# Reshaping an antibody interface against a SpoVT-AbrB protein

The target was a SpoVT-AbrB domain-containing protein from Bacillaceae: MYTKNYSVPVELNKAIDMIIECTVSTRFTVRIPKLIREILSISPGDLVNVGFSNNQEALLISKAIHDTIDNKIIVSKSNIITIPVELRRYLNIKRGDQFKIYNINNRIMVLMKKK

The starting antibody Fv, with its heavy chain (HC) and light chain (LC) each numbered sequentially, was: VH: QVQLQQSGPGLVKPSGTLSLTCAVSGASVSGFRTWSWVRQSPGRGLEWIGGIFFKGLTDYSPSLKSRVTMSVDQPKNQFSLHLTSVTAADTAVYYCARLSSVLAYWGQGTLVTVSS VL: DIQLTQSPSSLSVSVGDRVTITCRASQAIDFLLAWYQQKPGKAPKLLLYAAEYLQSGVPSRFSGSGSGTDFTLTISSLQPEDFATYYCQHYDEYYFFGGGTKVEIK

Every structure and binding outcome here came from prediction, and none from measurement.

## The target's I69 loop and the light-chain loops

Round 1 tried HC Y105F, at a tyrosine resting against target I69. Predicted binding hardly changed, and the starting design remained the baseline. Phenylalanine kept the contact, suggesting that the hydroxyl was dispensable.

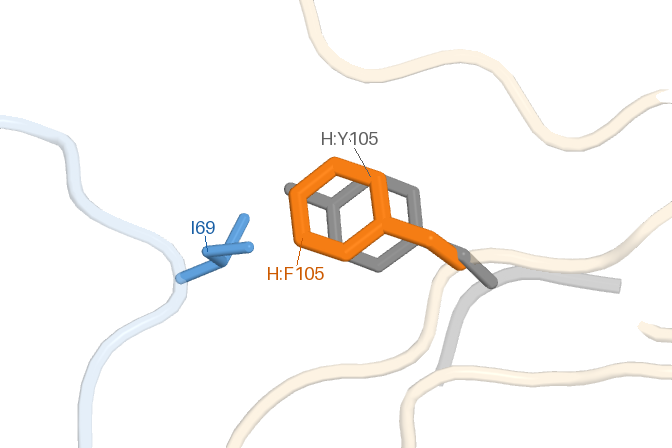
HC Y105F beside target I69, with the old side chain gray, the new one orange and target residues blue. Dashes in these pictures mark polar contacts in a single prediction; the description keeps to bonds found in a majority of the models.

Round 2 paired LC E52T with LC D92E, replacing residues that formed salt bridges to target K77 and R88, respectively. The design ranked about the same and was set aside. Both bridges disappeared, although a new one from LC E92 to target R27 may have compensated.

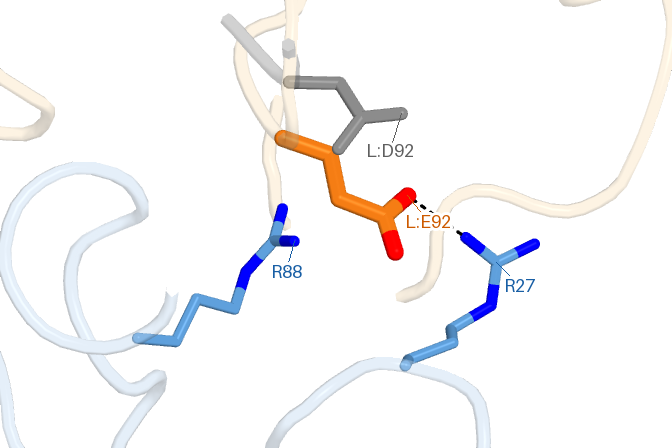
LC D92E with target R27 and R88.

In round 3, LC F31H and L32I changed a ring lying against target S76 and a leucine grazing target T82. The pair was predicted to be harmless, but was not adopted. Histidine lost its hold while isoleucine settled against T82 and the HC gained contacts, perhaps an even trade.

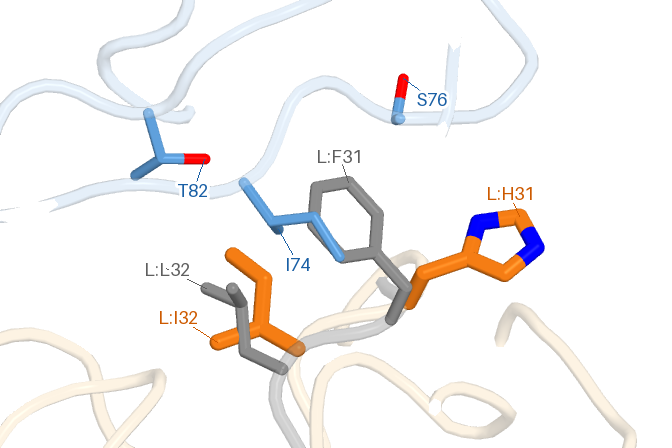
LC F31H and L32I with target I74, S76 and T82.

Round 4 combined LC D30W, at the fringe of target R27, with LC Y53M, whose original ring lay against target G45 and I74. Predicted binding was far weaker. No reliable bound arrangement emerged, so neither substitution could be singled out.

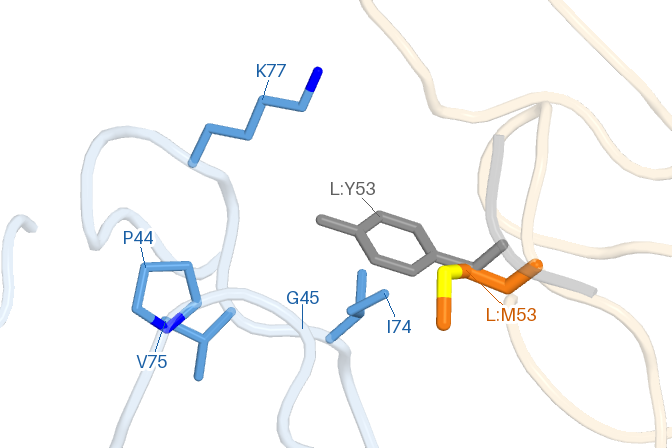
LC Y53M near target G45, I74 and K77.

Round 5 brought HC R33P, HC L103P and LC D30L. Both original HC residues touched target I69, R33 also paired with target D70, and LC D30 brushed target R27. This was a much poorer predicted binder, with no trustworthy placement. Proline restricts the backbone, so distorted loops were one plausible cause.

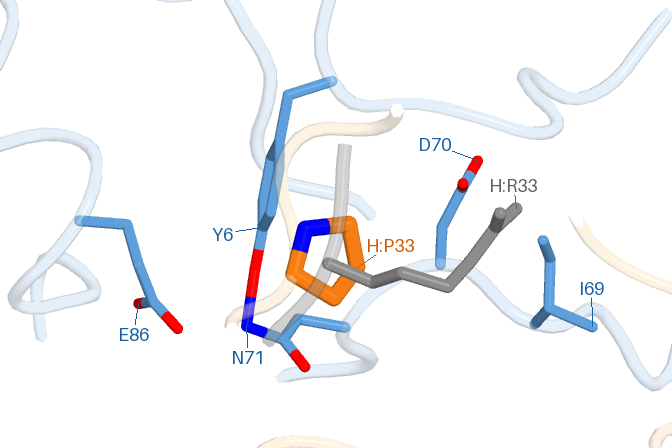
HC R33P near target I69, D70 and N71.

Round 6 made LC Y53D alone, removing the ring from target G45 and I74. The substitution was predicted to be harmful, and the complex became uncertain. A short, charged aspartate probably could not replace a broad ring on this nonpolar patch.

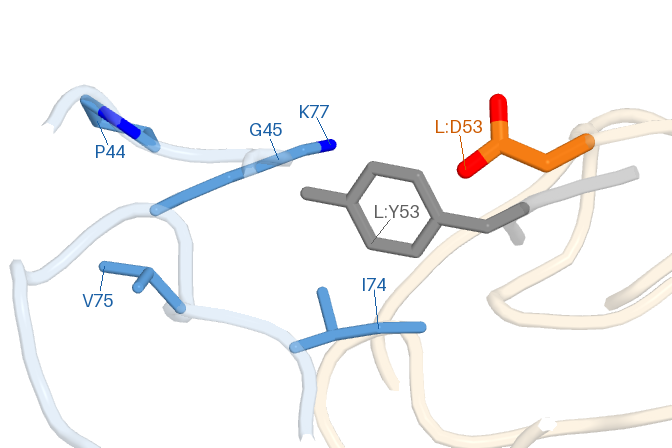
LC Y53D near target G45, I74 and K77.

## CDR-H1 and CDR-L1

In round 7, HC T34S trimmed a threonine that hydrogen-bonded to target E86. It was expected neither to help nor to hurt, and the baseline stood. Serine retained a hydroxyl and still bonded to E86, which may have sufficed as other contacts came and went.

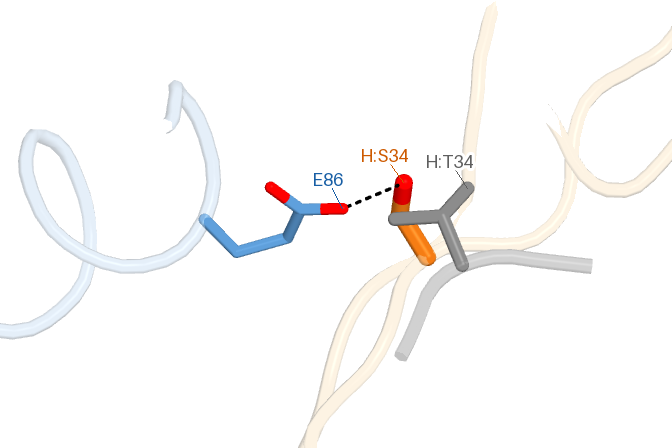
HC T34S beside target E86.

Round 8 introduced HC F32Y, R33Y and Y105M. F32 had nestled among target N5, F52 and L87, with a backbone hydrogen bond to N71. The other two touched target I69, and R33 bridged to target D70. The design ranked far worse and could not be placed with confidence. A lost salt bridge or a crowded hydroxyl might have contributed.

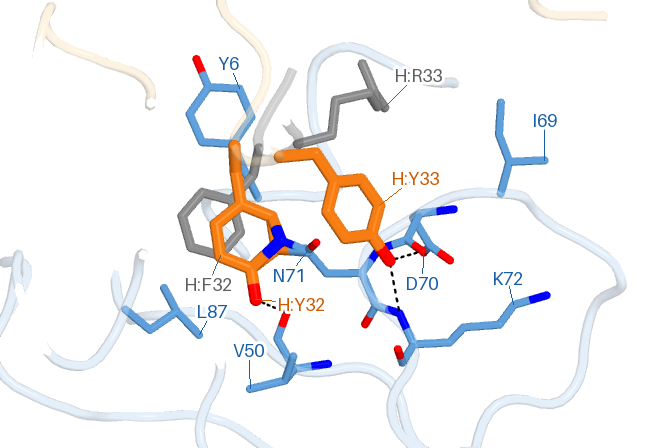
HC F32Y and R33Y near target I69, D70, N71 and L87.

Round 9 tried LC F31Y, adding a hydroxyl to the ring against target S76. Predicted binding was stronger, and this became the baseline. Tyrosine kept that contact, reached target I80 and hydrogen-bonded to target T82, while the HC gained contacts with target Y6 and N71. The likely advantage was a polar anchor added without sacrificing aromatic packing.

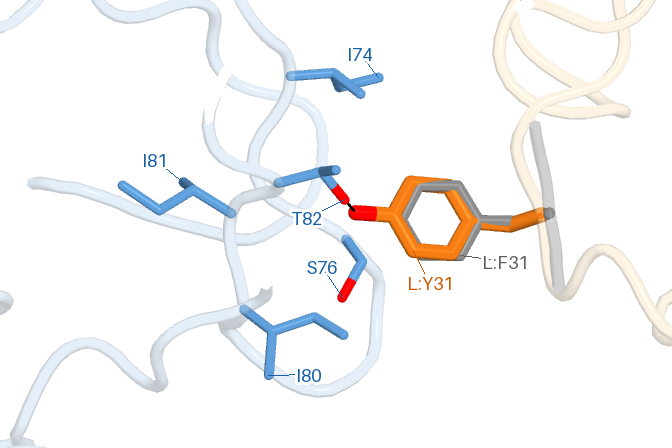
LC F31Y with target S76, I80 and T82.

Round 10 placed HC G26W at a glycine with no lasting target contact. The rank barely moved, so the baseline was unchanged. Tryptophan found no steady partner either.

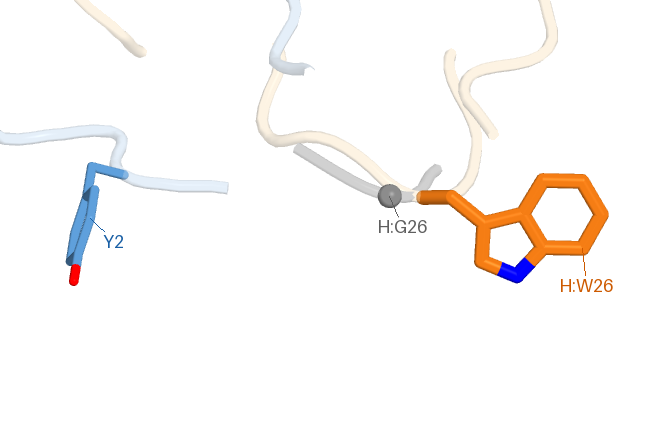
HC G26W with target Y2.

Round 11 combined HC G26W, HC S28D and LC A51V, all at positions lacking a consistent target contact. The result was a better predicted binder, and all three entered the baseline. The contacts did not explain why: none of the new residues engaged steadily, LC Y91 left target V85, and LC D92 lost its bridge to target R88.

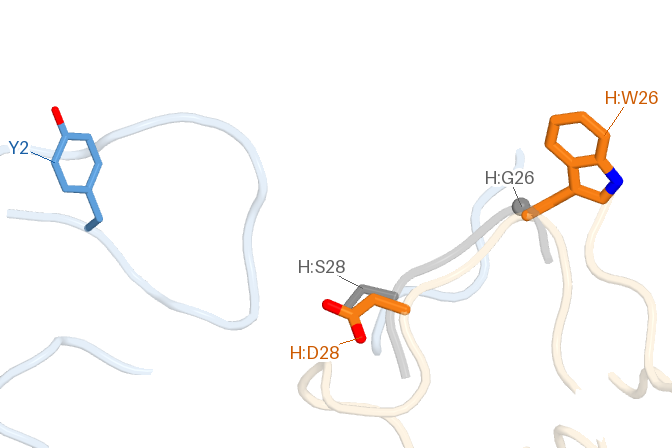
HC S28D and G26W with target Y2.

## CDR-H3 and the target's I74 to T82 stretch

Round 12 joined HC S100Q, at a serine skimming target K72, with LC Y53V, at the ring covering target G45 and I74. Together they were expected to hurt badly. No convincing complex formed in the prediction, possibly because valine was too short to cover that patch.

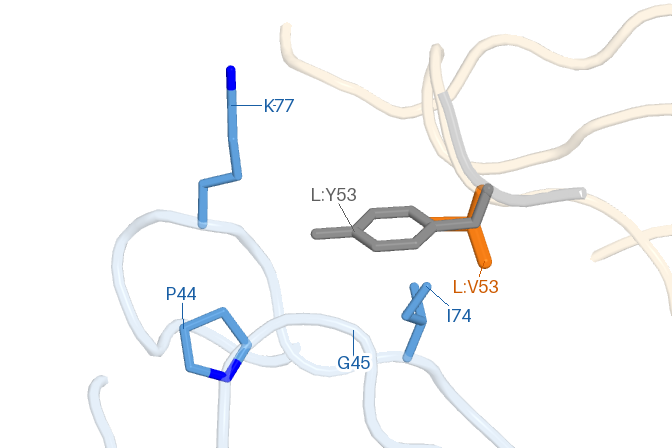
LC Y53V, overlaid on the baseline pose, near target G45 and I74.

Round 13 made HC W35Q, HC R98P and LC Y53H. W35 had leaned on target I69, R98 had bonded to the backbone of target I69 and D70, and Y53 had covered target G45 and I74. Predicted binding fell sharply, leaving the placement unresolved. Disturbing two contact patches at once was probably too much.

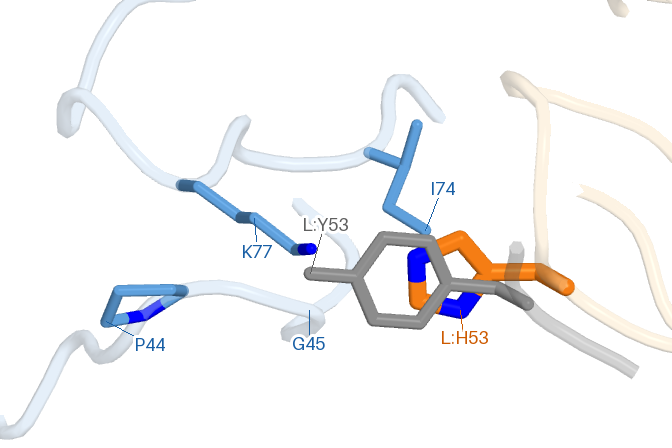
LC Y53H near target G45, I74 and K77.

In round 14, LC L32V shortened a leucine seated against target T82. It ranked worse. Valine only grazed T82, although LC Y91 regained target V85. Since isoleucine had maintained packing in round 3, side-chain size seemed to matter more than branching.

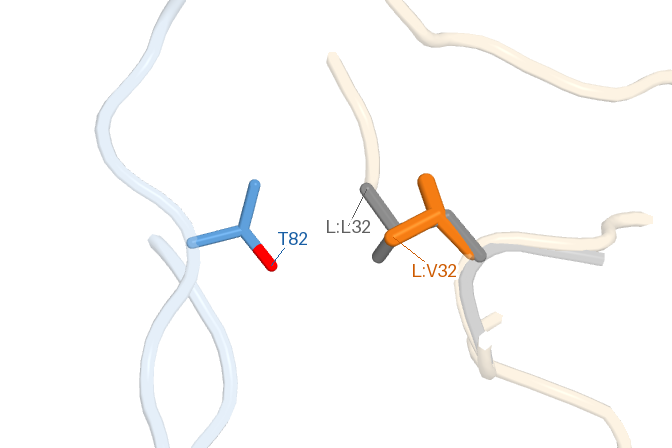
LC L32V beside target T82.

Round 15 paired HC R98L with LC Y53F, changing the arginine bonded to the target's I69 and D70 backbone and the ring on target G45 and I74. The pair was predicted to be very harmful and gave no dependable structure. Leucine's side chain cannot make those hydrogen bonds, making it the likelier culprit, though the tyrosine hydroxyl may also have mattered.

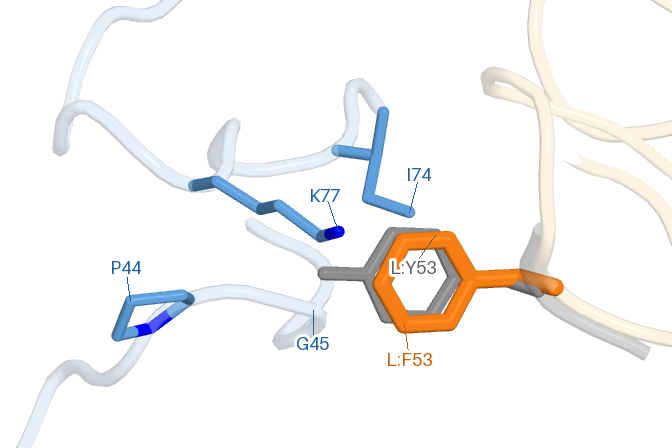
LC Y53F near target G45, I74 and K77.

Round 16 tried HC F54D and L103Q. The phenylalanine had rested on target Y90, while the leucine lightly brushed target T68, I69 and K72. The design ranked better, and both substitutions joined the baseline. HC D54 had no steady partner, but HC Q103 hydrogen-bonded to the backbone of target T68 and lay against K72, and LC Y91 recovered target V85. Glutamine plausibly suited this polar backbone better, but neither substitution was tested alone.

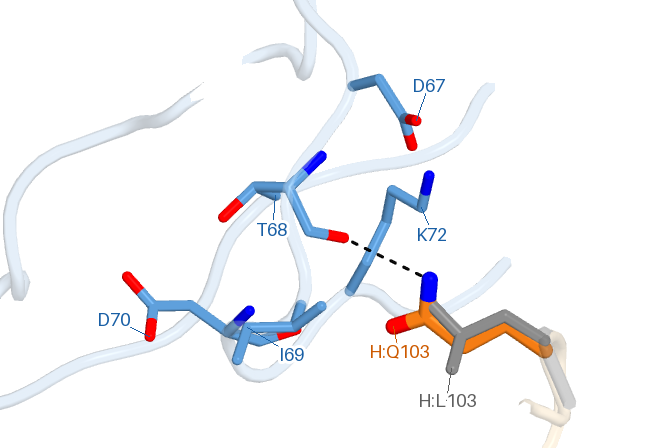
HC L103Q with target T68, I69 and K72.

Round 17 combined HC S100K, LC I29K and LC Y31T. The serine and isoleucine had only skimmed target K72 and R27, respectively, while the tyrosine covered target I74, S76 and I80 and bonded to T82. This was a far poorer predicted binder. HC K100 gained a salt bridge to target E86 and contact with N71, but neither new LC residue engaged, and HC Q103 lost its bond to target T68. Losing the tyrosine probably outweighed the gains.

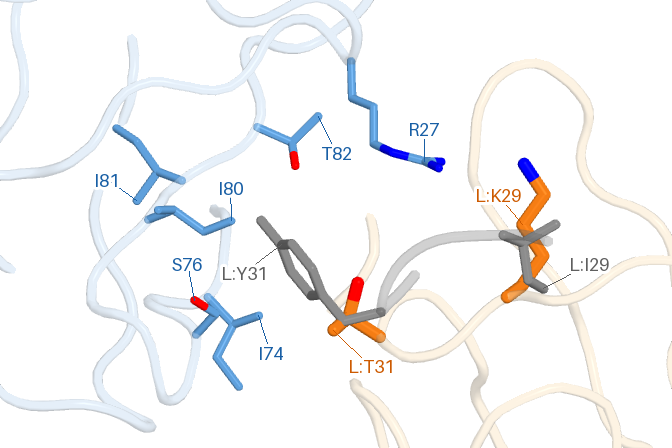
LC Y31T and I29K with target R27, S76, I80 and T82.

## The whole interface

The best design came from round 16 and carried HC G26W, S28D, F54D and L103Q, plus LC F31Y and A51V. It ranked far better than the start, with a moderately confident predicted interface. In that model HC D28 hydrogen-bonded to target Y2, a contact not established when the substitution first arrived.

Its sequence was: VH: QVQLQQSGPGLVKPSGTLSLTCAVSWADVSGFRTWSWVRQSPGRGLEWIGGIFDKGLTDYSPSLKSRVTMSVDQPKNQFSLHLTSVTAADTAVYYCARLSSVQAYWGQGTLVTVSS VL: DIQLTQSPSSLSVSVGDRVTITCRASQAIDYLLAWYQQKPGKAPKLLLYAVEYLQSGVPSRFSGSGSGTDFTLTISSLQPEDFATYYCQHYDEYYFFGGGTKVEIK

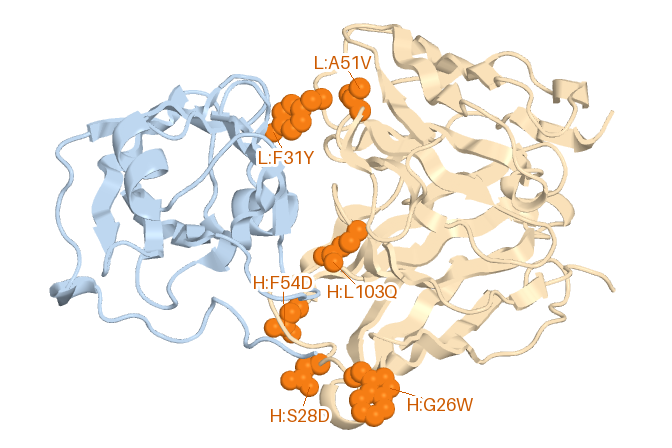
The final complex, with the target pale blue, the binder pale orange and side chains that differ from the start as orange spheres.

Along the target's strands, the predictions favored broad side chains: tyrosine at LC 31 to combine packing with hydrogen bonds to target T82, a leucine-sized residue at LC 32, and tyrosine at LC 53 over target G45 and I74. Every design replacing LC Y53 ranked lower, although only aspartate was tried alone.

Around the target's I69 loop, they favored nonpolar packing, as from HC W35, alongside polar partners: arginine at HC 33 for target D70, and arginine at HC 98 and glutamine at HC 103 for the target backbone. Those preferences rested on combined substitutions. On the target's helix, the best model placed the rings of HC F32 and F53 against Y90, and acidic HC D59 and LC E93 against R89.

The predictions argued against prolines in the contacting loops, shrinking the LC packing residues, and giving up a well-seated ring even when a salt bridge appeared elsewhere.